# Shaping a minibinder for a Ner winged helix protein

The target was a Ner winged helix-turn-helix DNA-binding domain-containing protein from Rhodobacterales, possibly a single domain of it. The site centered on a short helix and its flanking loops, with a mix of leucines, small polar residues and arginines.

Target sequence: MVTASMSHTVNPAHERLKMELRLRGRSIASVARELEVLRSTVTLVSQGLRRSSKIEKALADAVGTTPAELFPDRYPAEEDRPTEQT

The starting design, a helical minibinder of 93 residues: SPEEEEEEEEALSVSDKEVLKRLKEVAKRLPESLEEAKKVIERYVKKREKTGKIPRAYKIELVSVLRNYEKGRISLEQAGELLYKIAKEDLEQ

Here is the predicted structure of the unmutated complex.
Amino acid sequence: MVTASMSHTVNPAHERLKMELRLRGRSIASVARELEVLRSTVTLVSQGLRRSSKIEKALADAVGTTPAELFPDRYPAEEDRPTEQT
Amino acid sequence: SPEEEEEEEEALSVSDKEVLKRLKEVAKRLPESLEEAKKVIERYVKKREKTGKIPRAYKIELVSVLRNYEKGRISLEQAGELLYKIAKEDLEQ
């Protein structure tokens, strides 16, 4: 990657996710292959430029957590949700 | 999700010619530190101008990056890096 080593353009959350995947023998590419989607699609979802519940869950599963834990700014805490159900 | 589908539909409504024009504009502005990204994006634009078509999956991603850059959510450099990755992936098949 042309700029992976350049500190000025680093997305820390995305880089941390890549490291967590790597520690488990996984990668953005392996998740993309399993879901039959483009690597760039998974990258954009990881960086928050696209949303996909399917891809977010696959990433969370790959690092052994839940989507809400992995992406707390995308999944509201249960206590913050309206409790009205009909 | 309805929001995901709406965003993809909006991205696909942008013409391929318009997407390529915006890619060229971003590439022209990229700093020297991103010269390789600039060259790859420019090569990609030239190639897709000849074919006249961007595959739908890549088009959605290109438009997503461009939109976030235009809204100020990501920097020029971040946009350049992401556009480079998408272009490179499309070129490599």

Nothing here was measured: the structures and outcomes are all computed predictions. A script chose the changes, and each trial was compared with the parent sequence, meaning the best design up to that point.

## Trial 1: Y84H + E89K + E92D

On the binder's helix 5, Tyr84 had no stable partner, Glu89 hydrogen-bonded to target Arg39 and Ser40, and Glu92 formed a salt bridge with that arginine. The variant scored below the parent sequence. It docked differently, with Lys89 near target Arg26 and neither His84 nor Asp92 engaged. Losing Glu89's hydrogen bonds may have mattered, but its effect was not isolated.

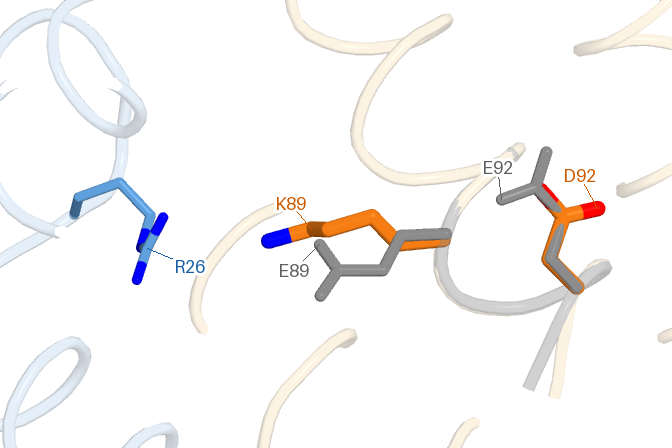
E89K + E92D near target Arg26, with the old binder laid onto the new pose, old side chains gray, new ones orange and target residues blue. Here and below, any dashes link polar atoms that lie close in one sampled model; the description keeps to bonds found in a majority of the models.

## Trial 2: I86S

Ile86, on binder helix 5, rested against target Leu44. Predicted binding was weaker with serine. The new residue only grazed target Ser40, and binder Ser64 lost its hydrogen bond to the target's Leu49 backbone. A small polar group probably could not replace isoleucine's hydrophobic packing.

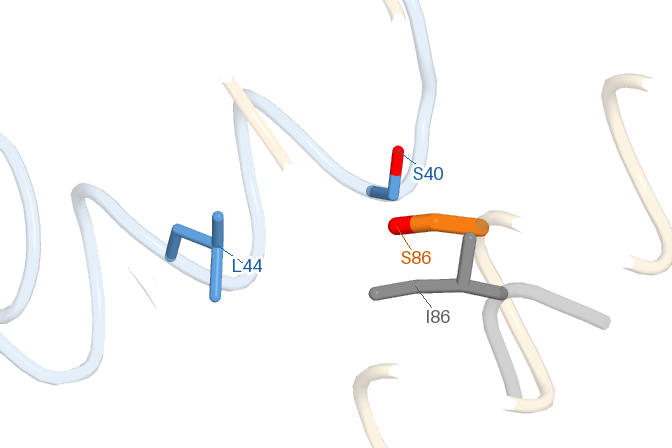
I86S with target Ser40 and Leu44.

## Trial 3: I60D

Ile60, on binder helix 4, only brushed target Arg50. Aspartate was computed to be highly unfavorable. No reliable binding arrangement emerged, even though an acid might be expected to suit a nearby arginine. Isoleucine may support the binder's own fold.

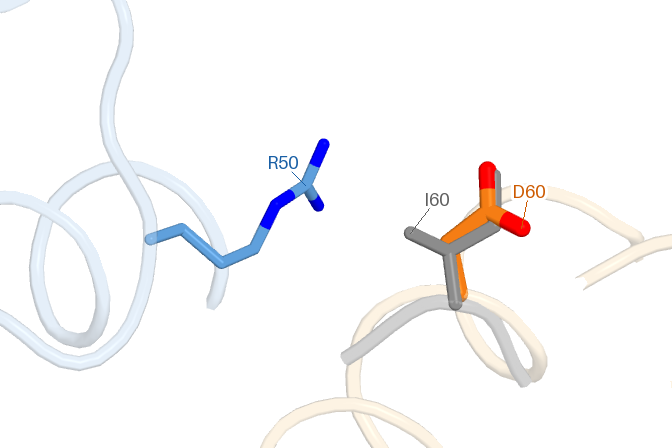
I60D beside target Arg50.

## Trial 4: K85W

Lys85, on binder helix 5, sat near another positive charge, target Lys18. The tryptophan variant was inferior by the score. Its ring found no lasting contact, suggesting that removing charge repulsion was not enough without a side chain that fitted.

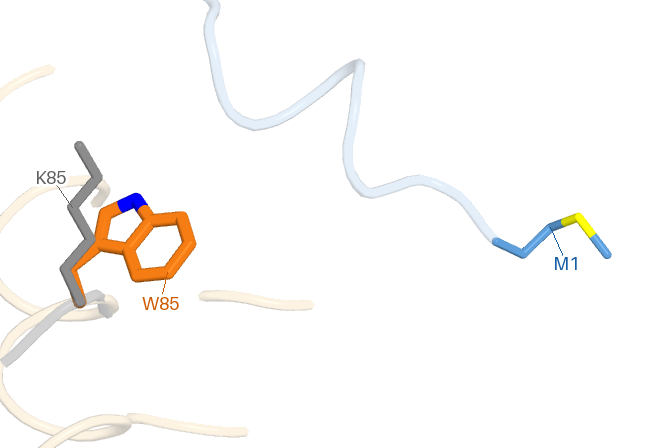
K85W with target Met1.

## Trial 5: I60G

This change removed the side chain of binder Ile60, which lay at the edge of target Arg50's reach. The design scored far below the parent sequence and could not be placed confidently. Glycine and aspartate both sacrifice hydrophobic bulk and favor helices less, so a structural role for Ile60 would fit both results.

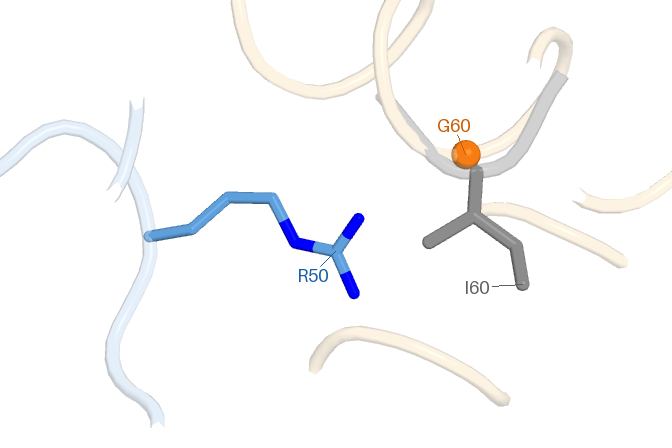
I60G beside target Arg50.

## Trial 6: A57P + Y58M + E89A

Binder Ala57 and Tyr58, on helix 4, lay against target Leu38, as did binder Glu89 alongside its hydrogen bonds. Predicted binding was much weaker, and the docking became uncertain. Proline can distort a helix and alanine cannot supply glutamate's hydrogen bonds, but no single change can be blamed.

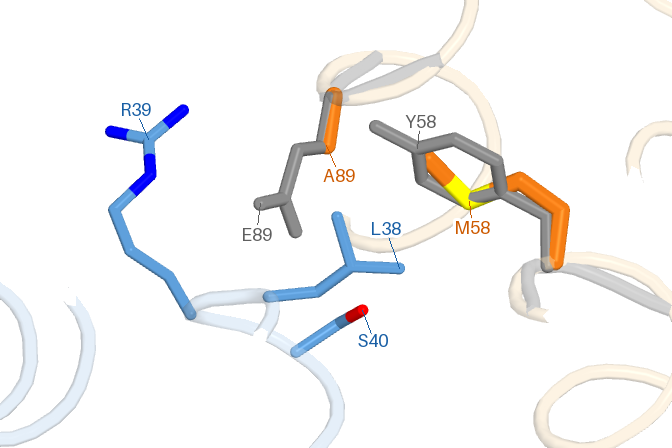
Y58M + E89A near target Leu38, Arg39 and Ser40, with the variant laid onto the earlier pose.

## Trial 7: E8R + E61S + E92M

Binder Glu8 (helix 1) and Glu61 (helix 4) formed salt bridges with target Arg50, and Glu92 with target Arg39. Glu61 also hydrogen-bonded to target Ser40 and Thr41. The combination was computed to be strongly unfavorable. No dependable complex resulted, plausibly because three acids facing arginines were lost, one of them replaced by a positive charge.

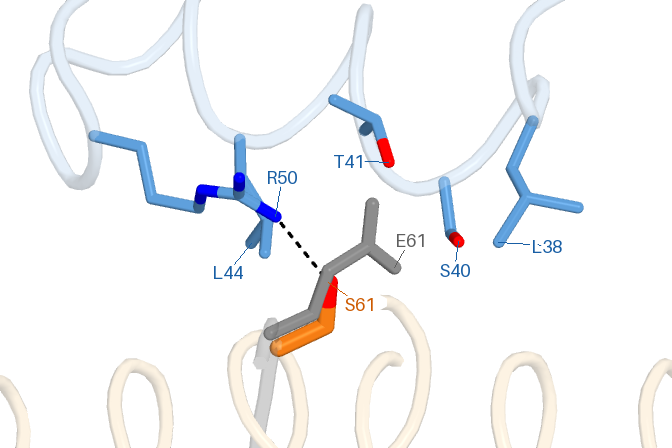
E61S among target Leu38, Ser40, Thr41, Leu44 and Arg50.

## Trial 8: L34N + Y58Q + D90E

Leu34, in a binder loop, skimmed target Met6. Tyr58 leaned on target Leu38, while Asp90 on binder helix 5 had no regular partner. This variant was far inferior by the score, and its placement was unresolved. Trading leucine and an aromatic ring for polar amides may have cost packing, though the individual effects are unknown.

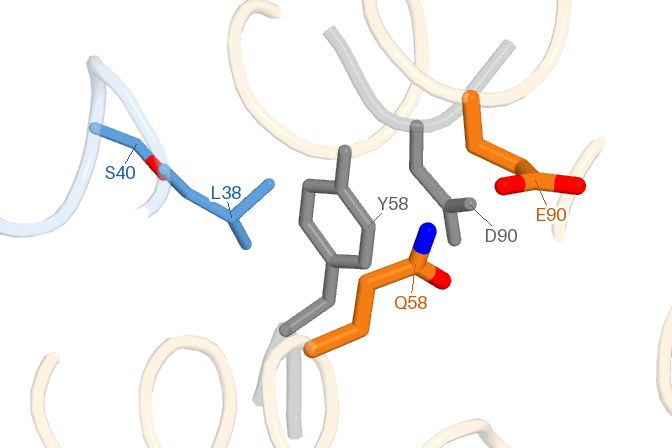
Y58Q + D90E with target Leu38 and Ser40.

## Trial 9: S33M + S64W + Q78T

Ser64, on binder helix 4, met target Arg50 and hydrogen-bonded to the target's Leu49 backbone. Binder Ser33 (loop) and Gln78 (helix 5) lightly touched target Met6 and Thr9, respectively. The result was expected to be a much weaker binder, with no trustworthy docking. Tryptophan may have crowded the target loop, although the other changes could have contributed.

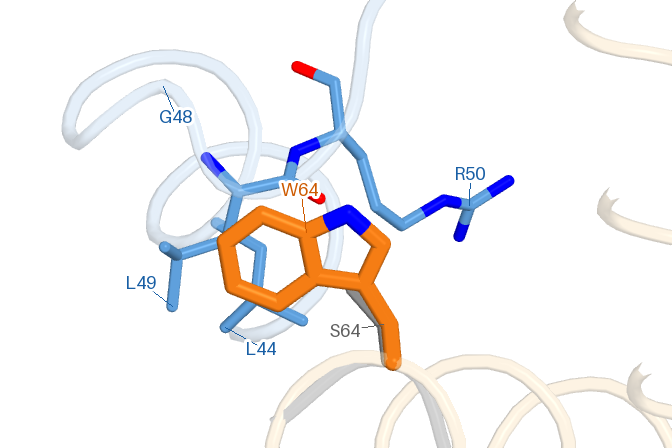
S64W near target Leu44, Gly48, Leu49 and Arg50, with the variant laid onto the earlier pose.

## Trial 10: K85M

Binder Lys85, still close to the like charge of target Lys18, became methionine. The variant scored above the parent sequence and took its place. Met85 settled against target Ser40 and Thr43, although binder Glu81 lost its hydrogen bond to target Thr9. A flexible, uncharged chain apparently relieved repulsion while fitting where tryptophan had not.

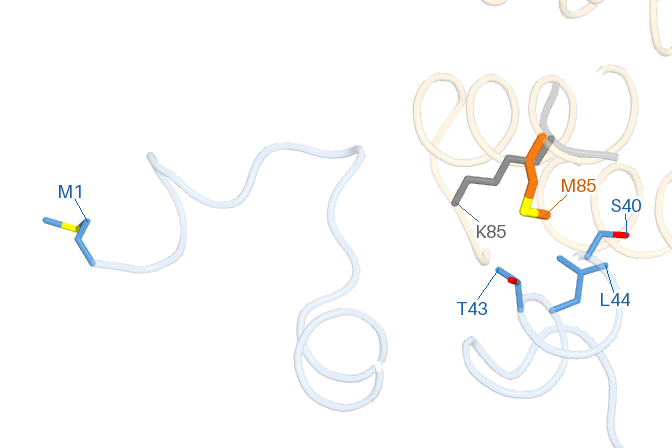
K85M with target Met1, Ser40, Thr43 and Leu44.

## Trial 11: V65K

Val65, on binder helix 4, made a hydrophobic contact with target Leu44. With lysine, predicted binding was far weaker. No convincing arrangement remained, probably because burying a long, charged side chain against leucine is costly.

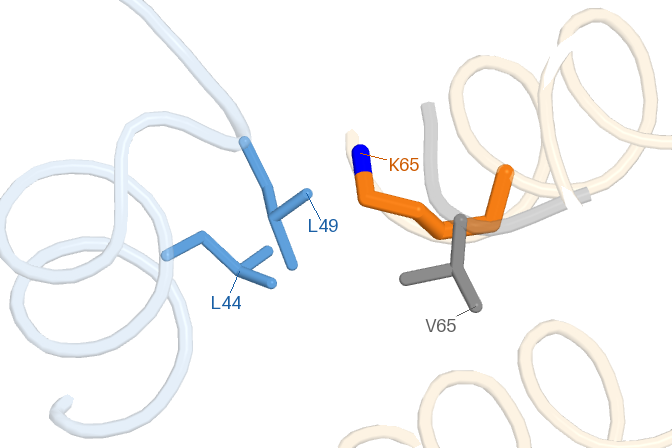
V65K facing target Leu44 and Leu49.

## Trial 12: E92A

In the current parent sequence, binder Glu92 only just reached target Arg39. Alanine scored about the same and was not carried forward. It made no persistent contact, suggesting that the acid contributed little in this setting.

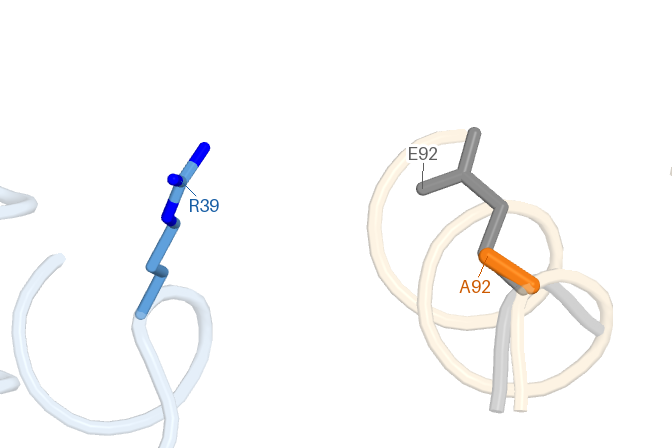
E92A beside target Arg39.

## Trial 13: M85V

Binder Met85 lay across target Ser40 and Thr43. Replacing it with valine was computed to be very unfavorable. Val85 scarcely reached Ser40, and nearby packing shifted: binder Leu82 traded target Leu44 for Leu49, and binder Ser64 lost its packing against target Arg50. The short, branched side chain seemed to lack methionine's reach.

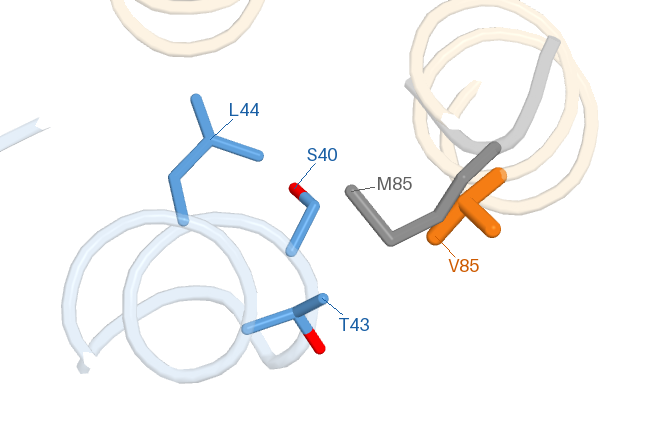
M85V with target Ser40, Thr43 and Leu44.

## Trial 14: A57K

Binder Ala57 now made only glancing contact with target Leu38. Predicted binding was essentially unchanged with lysine, so alanine stayed. Lys57 did pack against that leucine, a reminder that a fuller contact need not bring a net gain.

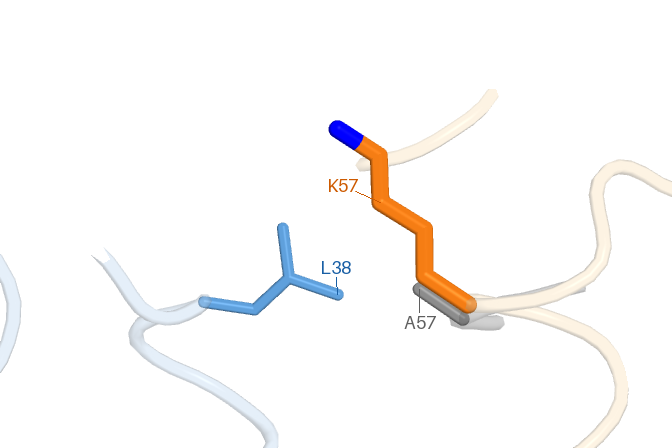
A57K beside target Leu38.

## Trial 15: Y58R

Binder Tyr58 rested on target Leu38. The arginine variant was expected to be a stronger binder and became the parent sequence. Arg58 kept that packing and added a hydrogen bond to target Ser40. Binder Asn68 and Leu82 gained contacts with target Leu49, while binder Glu89 lost some with target Leu38 and Arg39. Arginine's hydrocarbon stem and polar tip may suit this mixed surface.

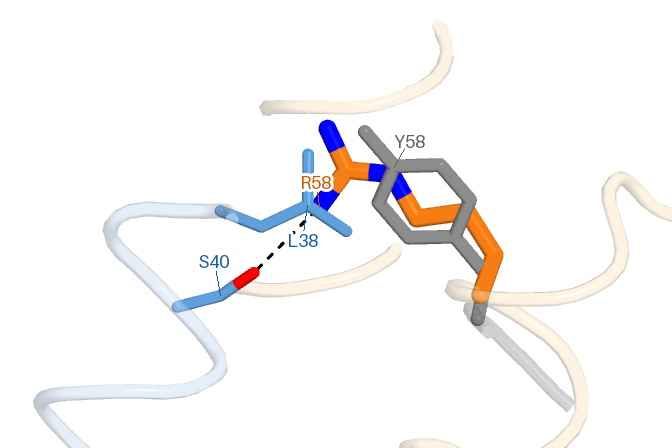
Y58R with target Leu38 and Ser40.

## Trial 16: Y84M

Binder Tyr84 had no consistent contact with the target. Methionine scored roughly level with it and was not kept. Met84 was equally unengaged, and a new contact between binder Glu77 and target His8 brought no evident benefit.

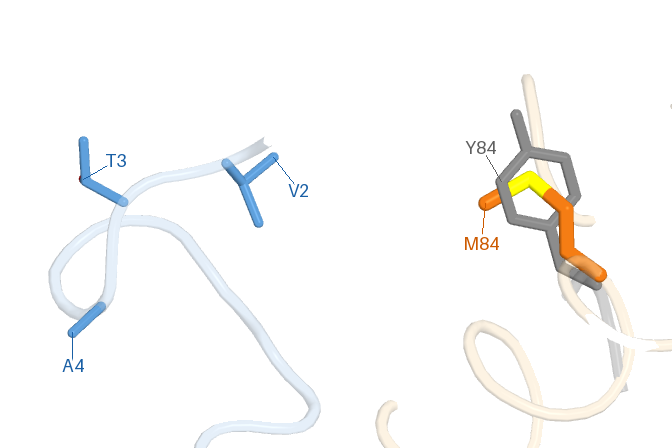
Y84M with target Val2, Thr3 and Ala4.

## Trial 17: E4P

Glu4, on binder helix 1, lay against target Arg51 and Ser52 and hydrogen-bonded to the backbone of target Ser53. Proline was inferior by the score. It retained only a faint touch on Arg51, and binder Glu61 lost its packing against target Thr41. The missing hydrogen bond and shorter reach were likely causes.

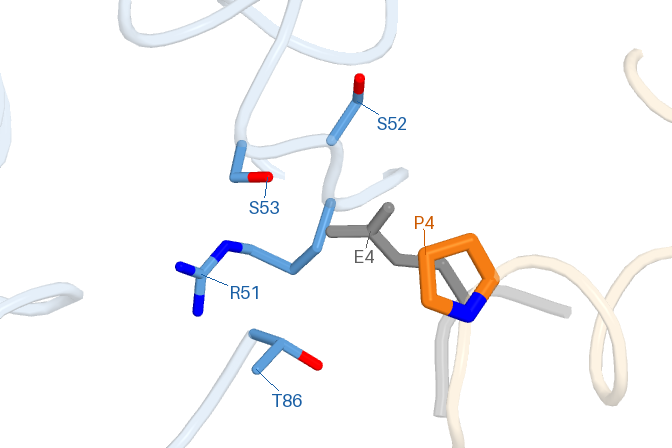
E4P with target Arg51, Ser52, Ser53 and Thr86.

## Trial 18: R58F + E61D + Q78K

Binder Arg58 contacted target Leu38 and Ser40, Glu61 hydrogen-bonded to target Ser40 and Thr41, and Gln78 grazed target Thr9 and Gln47. The variant was superior by the score, and all three changes were kept.

Phe58 packed against target Leu38 without arginine's hydrogen bond. Asp61 preserved glutamate's hydrogen bonds and restored the starting design's salt bridge to target Arg50. Lys78 hydrogen-bonded to the target's Gln47 and Thr9 backbone. Binder Glu89 also regained its lost contacts, while binder Asn68 gave up a hydrogen bond. A better polar network may explain the gain, but no change can take the credit alone.

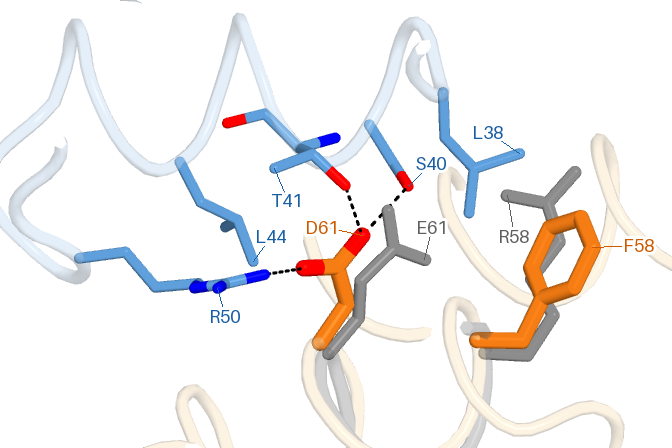
R58F + E61D among target Leu38, Ser40, Thr41, Leu44 and Arg50.

## The resulting design

The best design carried Y58F + E61D + Q78K + K85M. It scored far above the starting design, and its interface was predicted with confidence.

Final sequence: SPEEEEEEEEALSVSDKEVLKRLKEVAKRLPESLEEAKKVIERYVKKREKTGKIPRAFKIDLVSVLRNYEKGRISLEKAGELLYMIAKEDLEQ

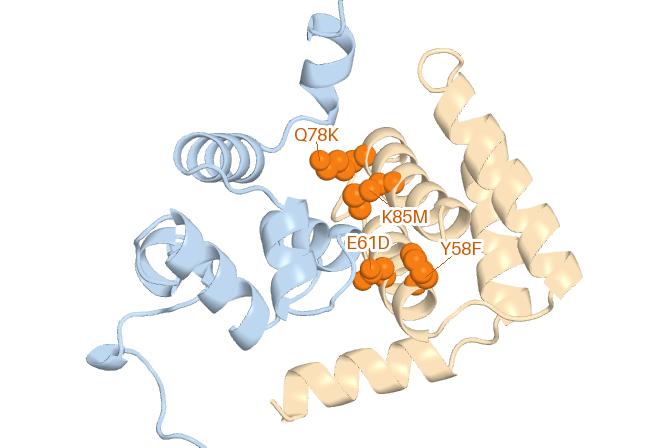
The whole final complex, with the target pale blue, the binder pale orange and side chains that differ from the start as orange spheres.

## What this target wants from a binder

The predictions favor acidic side chains facing the target's hydroxyls, backbone amides and arginines. Binder Asp61 engaged target Ser40, Thr41 and Arg50, Glu89 held target Arg39 and Ser40, and Glu8 paired with target Arg50. These positions were only changed in combinations, so their individual importance is inferred. Binder Glu4, which reached the target's Ser53 backbone, was preferred to proline on its own.

They also favor well-fitted hydrophobic packing from helices 4 and 5. Binder Val65 and Leu82 covered target Leu44 and Leu49, with binder Ile86 nearby. Position 85 did best with a long, flexible, uncharged methionine. At position 58, arginine or, with accompanying changes, phenylalanine covered target Leu38. Around this patch, the binder's small Ser64 and long Lys78 supplied hydrogen bonds.

The modelled results argue against lysine at binder position 65, serine at 86, tryptophan or valine at 85, and removing several interface acids together. They also favor keeping Ile60, despite its minimal target contact. Binder positions 57, 84 and 92 each tolerated the one substitution tried alone, and look like the freest places to vary.